Scientist: The target is a DUF2442 domain-containing protein from Alphaproteobacteria, with this sequence: MTYSIRSVEVVRYPVLRVTFDDGFSGDYDLGDHIESGPVFAPLKDPKVFGEVAVAPGGRTFGWFLDREGHELDFCPDSTRIRLETEFVERLAEQHRSKRPAAE

The starting design is an 84-residue minibinder: GSSEKLIAAILNMSNRKPFYLVEIYKDGSVDLYRVEEDKYGNYNFYEALSKSAIEFALLKIERIKDYLGDKYEKVKEILEKLLQ

The two are predicted to dock like this:
């Protein structure tokens, strides 16, 4: 079983909003990838970044998906785990701050 | 005191409906909530621990086994014990 991408939209450079077929959505900041990863260098151009696309069936998302062997793309499962983990960690922090530790 | 949290994860989130959050602790305790977002963007938590929810949690940890790494066996053991 794998996660599938429903949509990807640019919130702001270099942040994507990734929505999965099950309705989960999270914001993915690619700043560190672009800064430190040579393969991501084309994404330093915001116009190129804005051309992000979703492959048929939501099997991947990214750039240059029509360039076989040269795709710059992301695994939906790895992306889901990252974004979900970040979200649940923030949610748990919010819940704990609403529940006083005493009594 | 509070025990170390081994994992927090979202269970079965379908059709943008309320979702379920599970938190599993090293001491074997499990918190499981139905989480609802209100119209102001606030999240409300309702206790929802049940045998069926634990079954969904078991499915989830199999899906994220690689992420759990060394924690996987302990987390699985905790959930299976609660299911008995």
């Amino acid at each position: 079983m794998t996660y599938s991408i429903r949509s990807v939209e640019v919130v702001r450079y270099p942040v994507l909003r990734v929505t999965f077929d099950d309705g989960f959505s999270g914001d993915y900041d690619l700043g560190d990838h672009i800064e430190s990863g040579p393969v991501f260098a084309p994404l330093k151009d915001p116009k190129v970044f804005g051309e992000v696309a979703v492959a048929p069936g939501g099997r991947t998302f990214g750039w240059f998906l029509d360039r076989e062997g040269h795709e710059l793309d992301f695994c939906p499962d790895s992306t889901r785990i990252r974004l979900e983990t970040e979200f649940v960690e923030r949610l748990a922090e919010q819940h704990r701050s609403k529940r006083p530790a005493a009594e | 005191g509070s025990s170390e949290k081994l994992i927090a994860a979202i269970l079965n989130m379908s059709n943008r409906k309320p979702f379920y959050l599970v938190e599993i602790y090293k001491d074997g305790s499990v918190d499981l909530y139905r989480v609802e977002e209100d119209k102001y963007g606030n999240y409300n938590f309702y206790e929802a621990l049940s045998k069926s929810a634990i079954e969904f949690a078991l499915l989830k940890i199999e899906r994220i086994k690689d992420y759990l790494g060394d924690k996987y066996e302990k987390v699985k053991e905790i959930l299976e014990k609660l299911l008995q």

Where do they meet?

Colleague: Mostly along a target helix, whose Ile81, Glu84, Phe87, Val88, Leu91 and His95 face the binder's four strands and its helix. The target's Tyr3 and Phe24 extend the site. All structures and binding effects here are computed, and would take experiments to confirm.

Scientist: With that design as the parent, what about alanine 8 to proline together with tyrosine 43 to arginine?

Colleague: That pair is expected to hurt badly, and no reliable pose emerges. In the parent, Ala8 on the first strand grazes the target's Val88, while Tyr43 on the fourth lies against Phe87 and Leu91 and makes a backbone hydrogen bond to Lys98. Proline could disrupt the strand, and arginine puts charge on a greasy patch, so either may be responsible.

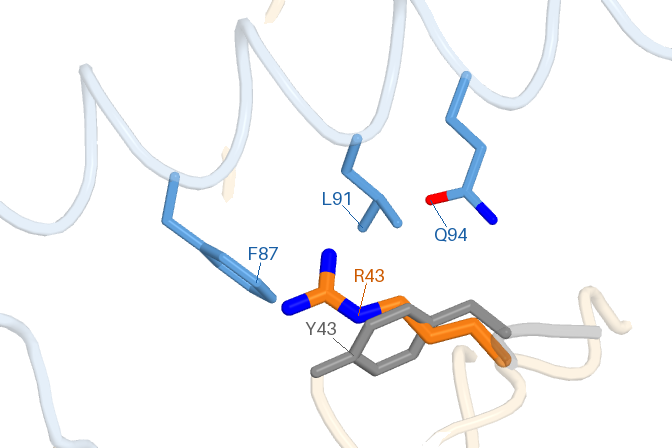
Tyrosine 43 to arginine near the target's Phe87, Leu91 and Gln94, with the old side chain gray, the new one orange and target residues blue. These views use one predicted model apiece and draw its polar contacts as dashes; the description keeps to bonds found in a majority of the models.

Scientist: And asparagine 15 to glycine?

Colleague: It is expected to make little difference, so the parent stays. Either residue only brushes the target's Asp22 from this loop, suggesting little to lose, although the binder's Met13 does come off the target's Phe24.

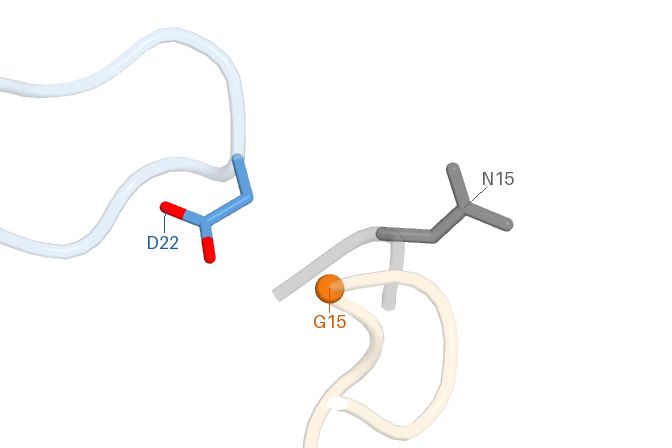
Asparagine 15 to glycine, beside the target's Asp22.

Scientist: How does lysine 60 to phenylalanine fare?

Colleague: This mutation is expected to hurt severely. From the binder's helix, Lys60 forms a salt bridge with the target's Glu84 and a hydrogen bond to Tyr3, despite the like charge of Arg80 nearby. Phenylalanine can form neither, which may be why the variant cannot be placed with confidence.

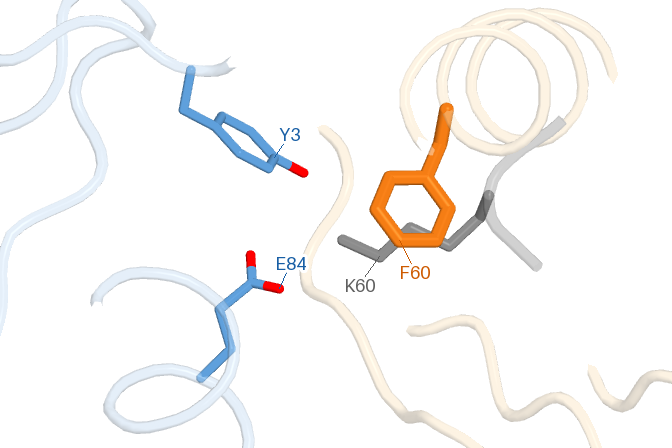
Lysine 60 to phenylalanine, with the target's Tyr3 and Glu84.

Scientist: What about phenylalanine 45 to serine plus arginine 63 to valine?

Colleague: Together they are expected to hurt greatly, leaving the pose uncertain. Phe45, on the fourth strand, covers the target's Leu91 and His95. Arg63, on the helix, rests on the target's Tyr3 and hydrogen-bonds to the backbone of Thr2. Both replacements are smaller and probably give up contact, but their effects cannot be separated.

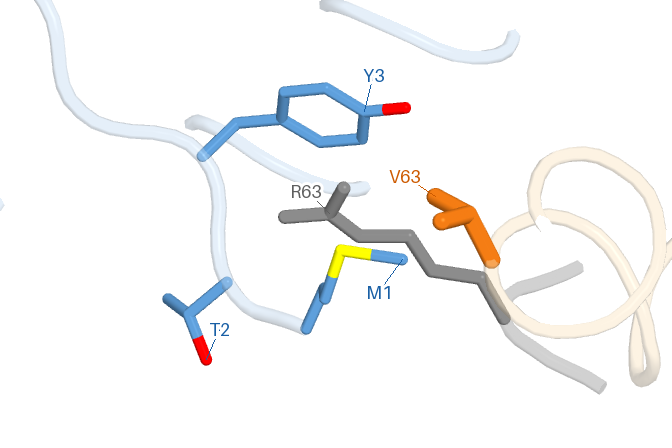
Arginine 63 to valine, near the target's Met1, Thr2 and Tyr3.

Scientist: Serine 14 to histidine, with phenylalanine 19 to glycine?

Colleague: This variant is expected to hurt, and has no dependable pose. Ser14 sits in a loop, just reaching the target's Asp22, whereas Phe19 on the second strand meets Phe87 and Leu91. Glycine removes that ring and may loosen the strand, though the bulkier histidine could also contribute.

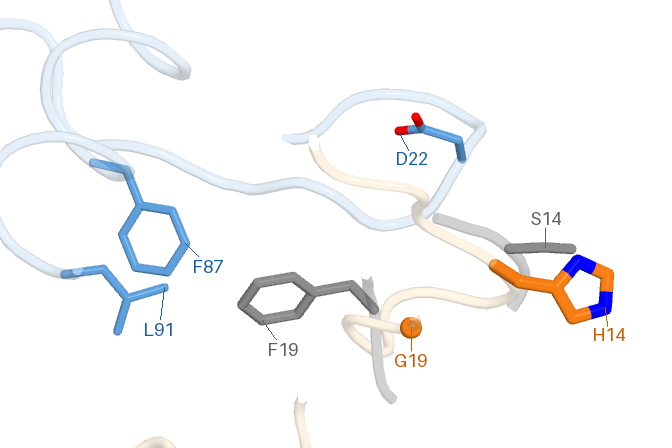
Phenylalanine 19 to glycine and serine 14 to histidine, with the target's Asp22, Phe87 and Leu91.

Scientist: What does tyrosine 67 to glutamate do?

Colleague: It is expected to hurt. Tyr67, on the binder's helix, leans on the target's Ile81. A charged carboxylate is presumably a poor partner for that hydrocarbon side chain, and the binder's placement becomes unclear.

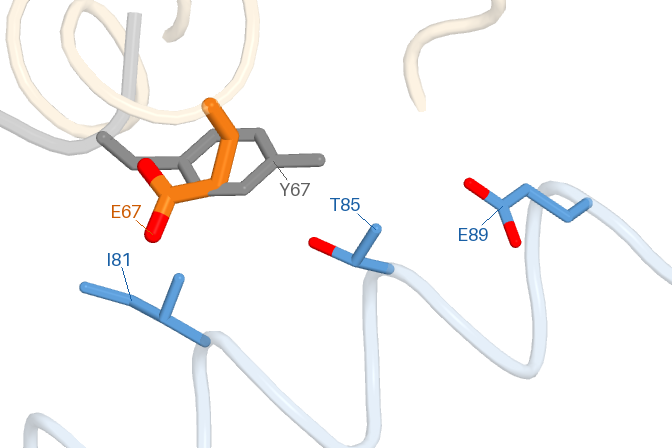
Tyrosine 67 to glutamate, near the target's Ile81, Thr85 and Glu89.

Scientist: And lysine 60 to glutamine?

Colleague: Glutamine is expected to hurt, with no trustworthy pose. It can donate hydrogen bonds, but lacks the charge for a salt bridge with the target's Glu84, so polarity alone seems insufficient.

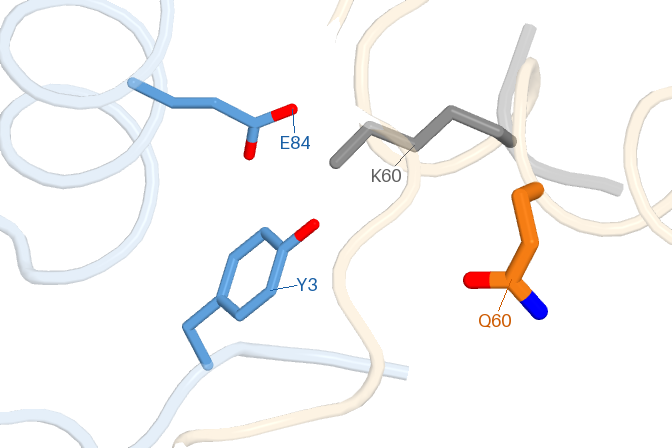
Lysine 60 to glutamine, with the target's Tyr3 and Glu84.

Scientist: What about lysine 60 to asparagine?

Colleague: That is expected to hurt a great deal, and the pose is again unresolved. Asparagine is neutral and has less reach toward the target's Glu84 and Tyr3. All three replacements suggest that this position needs a long, positive side chain.

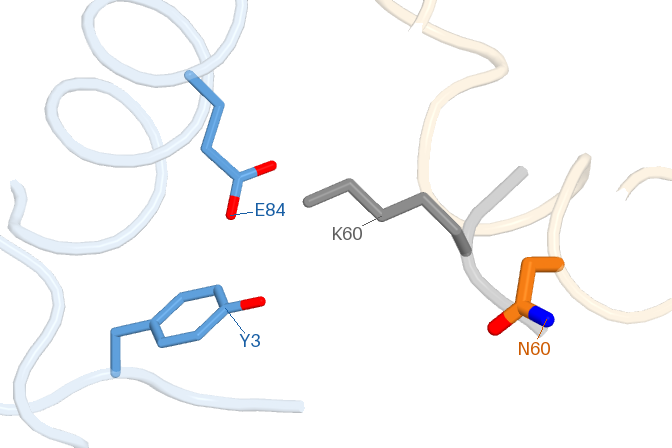
Lysine 60 to asparagine, with the target's Tyr3 and Glu84.

Scientist: How does isoleucine 10 to lysine fare?

Colleague: It is expected to help greatly, and this variant becomes the parent. On the first strand, Ile10 contacts the target's Phe24, Glu84, Phe87 and Val88, with a backbone hydrogen bond to Glu84. Lysine still lies along Glu84 and Val88, and forms a salt bridge with Glu84, plausibly suiting a spot that is both greasy and acidic.

The pose also shifts. The binder's Lys5 pairs with the target's Glu89, and its Met13 leaves Phe24 for Tyr3, adding a backbone hydrogen bond there. Meanwhile, the binder's Phe19 loses Leu91, and its Lys60 loses the hydrogen bond to Tyr3. The benefit may come from this whole rearrangement.

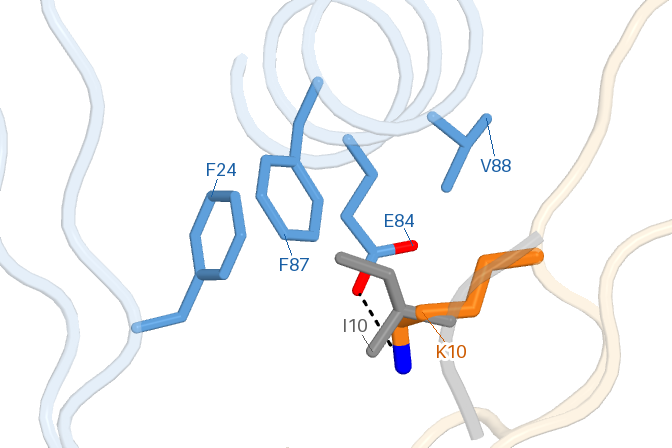
Isoleucine 10 to lysine, among the target's Phe24, Glu84, Phe87 and Val88.

Scientist: On that parent, what about alanine 8 to serine?

Colleague: Serine is expected to help, and is carried forward. Both residues sit against the target's Glu89 from the first strand. A hydroxyl might suit that polar neighbor, but no new hydrogen bond appears, so the contacts leave the gain unexplained.

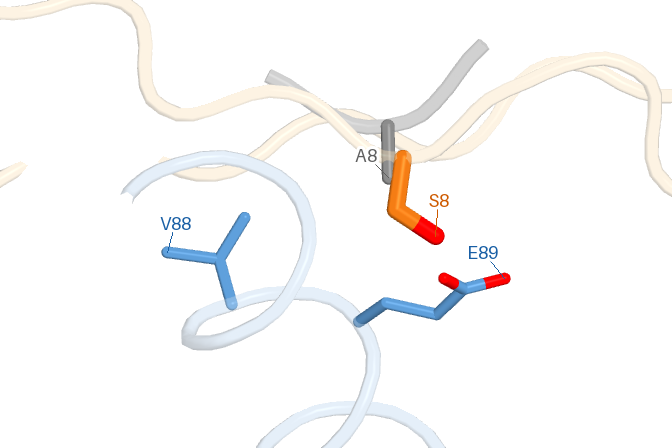
Alanine 8 to serine, beside the target's Val88 and Glu89.

Scientist: What does asparagine 15 to glycine do in this background?

Colleague: Here it is expected to hurt. In the current parent, Asn15 hydrogen-bonds to the backbone of the target's Asp22 and nestles against Asp22 and Phe24. Glycine keeps no lasting contact. The same mutation probably costs more now because the loop has something to lose.

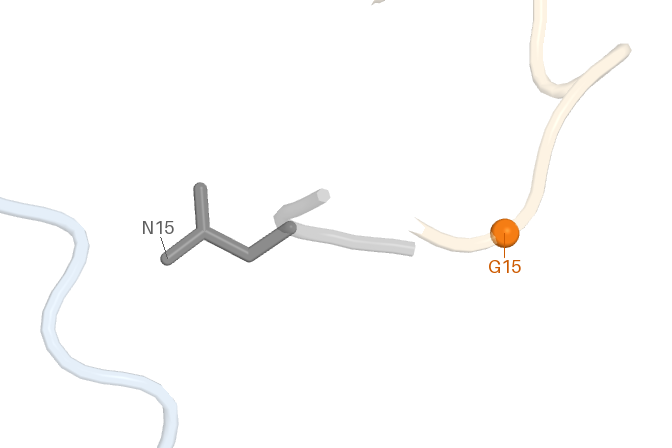
Asparagine 15 to glycine, with no target residue close enough to be drawn.

Scientist: And asparagine 15 to tyrosine?

Colleague: That too is expected to hurt. Despite its size, tyrosine finds no stable contact to replace those with the target's Asp22 and Phe24. A compact amide seems to fit better than either a ring or no side chain.

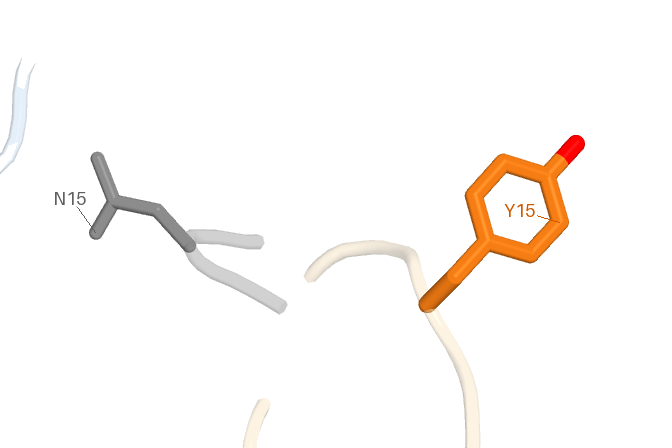
Asparagine 15 to tyrosine, with no target residue near enough to show.

Scientist: How about phenylalanine 45 to asparagine?

Colleague: It is expected to hurt badly. The parent's ring spans the target's Leu91, Ala92 and His95, while the variant has no convincing pose. A small polar group likely cannot cover this largely nonpolar surface.

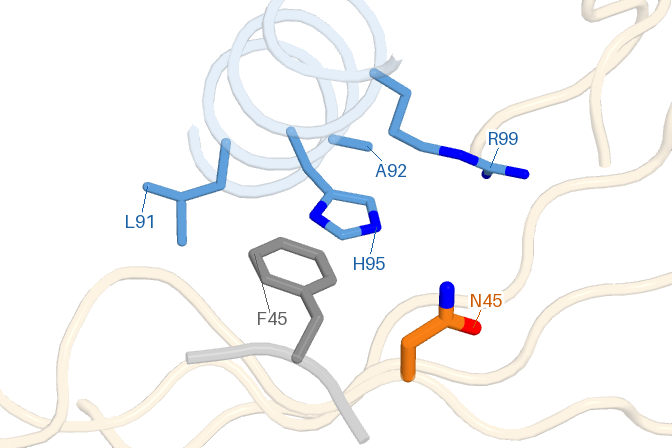
Phenylalanine 45 to asparagine, near the target's Leu91, Ala92, His95 and Arg99.

Scientist: Tyrosine 33 to isoleucine?

Colleague: This mutation is expected to hurt severely. Tyr33, on the third strand, only skims the target's His95 and Arg99, and isoleucine actually settles against His95. Elsewhere, the binder's Phe19 trades Val88 for Leu91, and its Leu21 and Phe45 both lose the target's Ala92. Tyrosine may support the surrounding packing, as its direct contacts do not explain so large an effect.

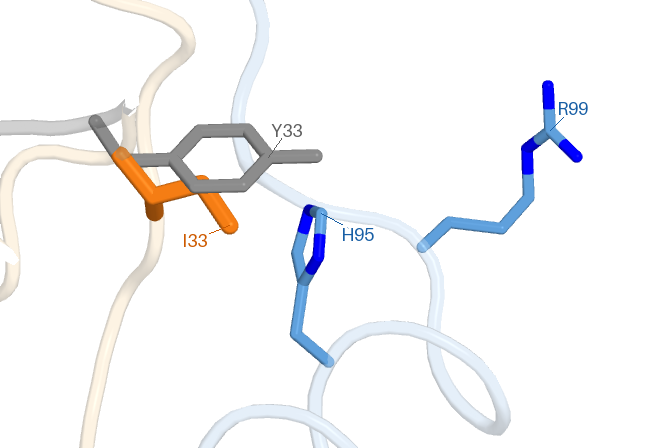
Tyrosine 33 to isoleucine, with the target's His95 and Arg99.

Scientist: And tyrosine 33 to glutamate?

Colleague: Glutamate is also expected to hurt greatly. It stays in faint contact with the target's His95, but the binder's Lys5 and Ser8 lose Glu89, and its Leu21 loses Ala92. Again the changes lie elsewhere, consistent with tyrosine helping to position the sheet.

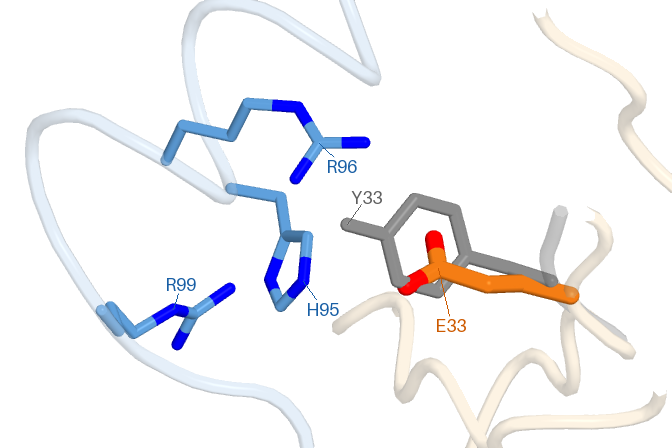
Tyrosine 33 to glutamate, with the target's His95, Arg96 and Arg99.

Scientist: What about tyrosine 43 to phenylalanine with phenylalanine 45 to leucine?

Colleague: The pair is expected to help, and both are kept. Phe43 retains the contacts with the target's Phe87 and Leu91, while Leu45 holds Leu91 and His95 but not Ala92. The binder's Phe19 regains Leu91 in place of Val88, and its Tyr25 gains a hydrogen bond to the target's Arg96. However, its Lys10 loses the salt bridge with Glu84, and its Leu21 loses Ala92. Both mutations preserve hydrophobic character and may let the sheet settle better, but neither can be credited alone.

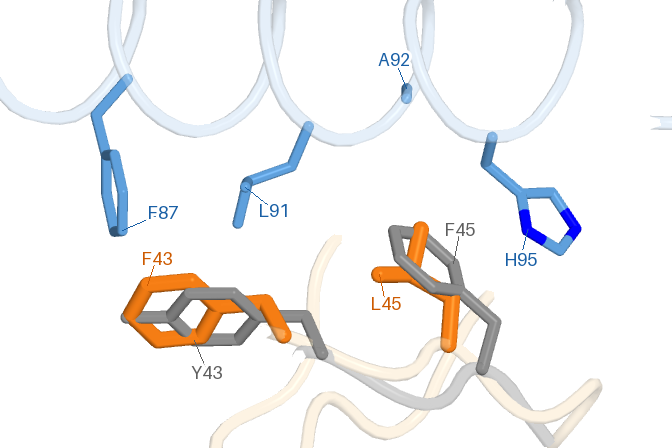
Phenylalanine 45 to leucine and tyrosine 43 to phenylalanine, with the target's Phe87, Leu91, Ala92 and His95.

Scientist: Which design ranks best overall?

Colleague: The one carrying Ser8, Lys10, Phe43 and Leu45, which is predicted to bind far better than the start, in a confident pose: GSSEKLISAKLNMSNRKPFYLVEIYKDGSVDLYRVEEDKYGNFNLYEALSKSAIEFALLKIERIKDYLGDKYEKVKEILEKLLQ

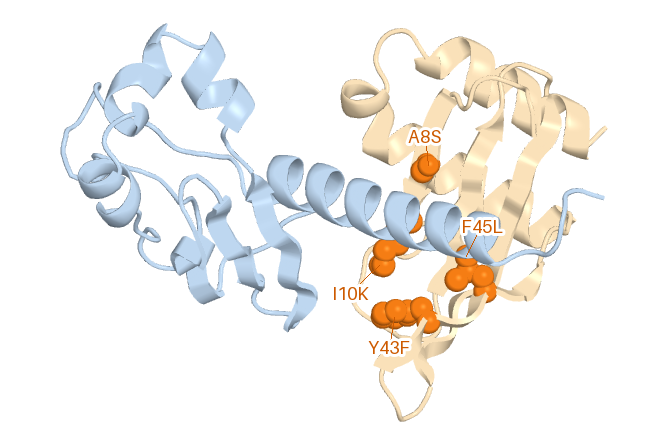
The whole final complex, with the target pale blue, the binder pale orange and side chains that differ from the start as orange spheres.

Scientist: So what does this target want from a binder?

Colleague: The predictions favor hydrophobic cover along its helix: the binder's Phe19 and Phe43 over the target's Phe87 and Leu91, Leu45 over Leu91 and His95, and Tyr67 over Ile81. They favor lysines at binder positions 10 and 60 near the target's Glu84, although only Lys60 keeps its salt bridge in the best design. They also prefer serine at 8 beside the target's Glu89, asparagine at 15 where it can reach the backbone of Asp22, and tyrosine at 33.

They argue against neutral residues at 60, small polar ones at 45 and glutamate at 67. Proline at 8, glycine at 19, arginine at 43 and valine at 63 are suspect, though each appears only in a double mutation. And as Tyr33 suggests, light contact with the target does not make a residue safe to replace.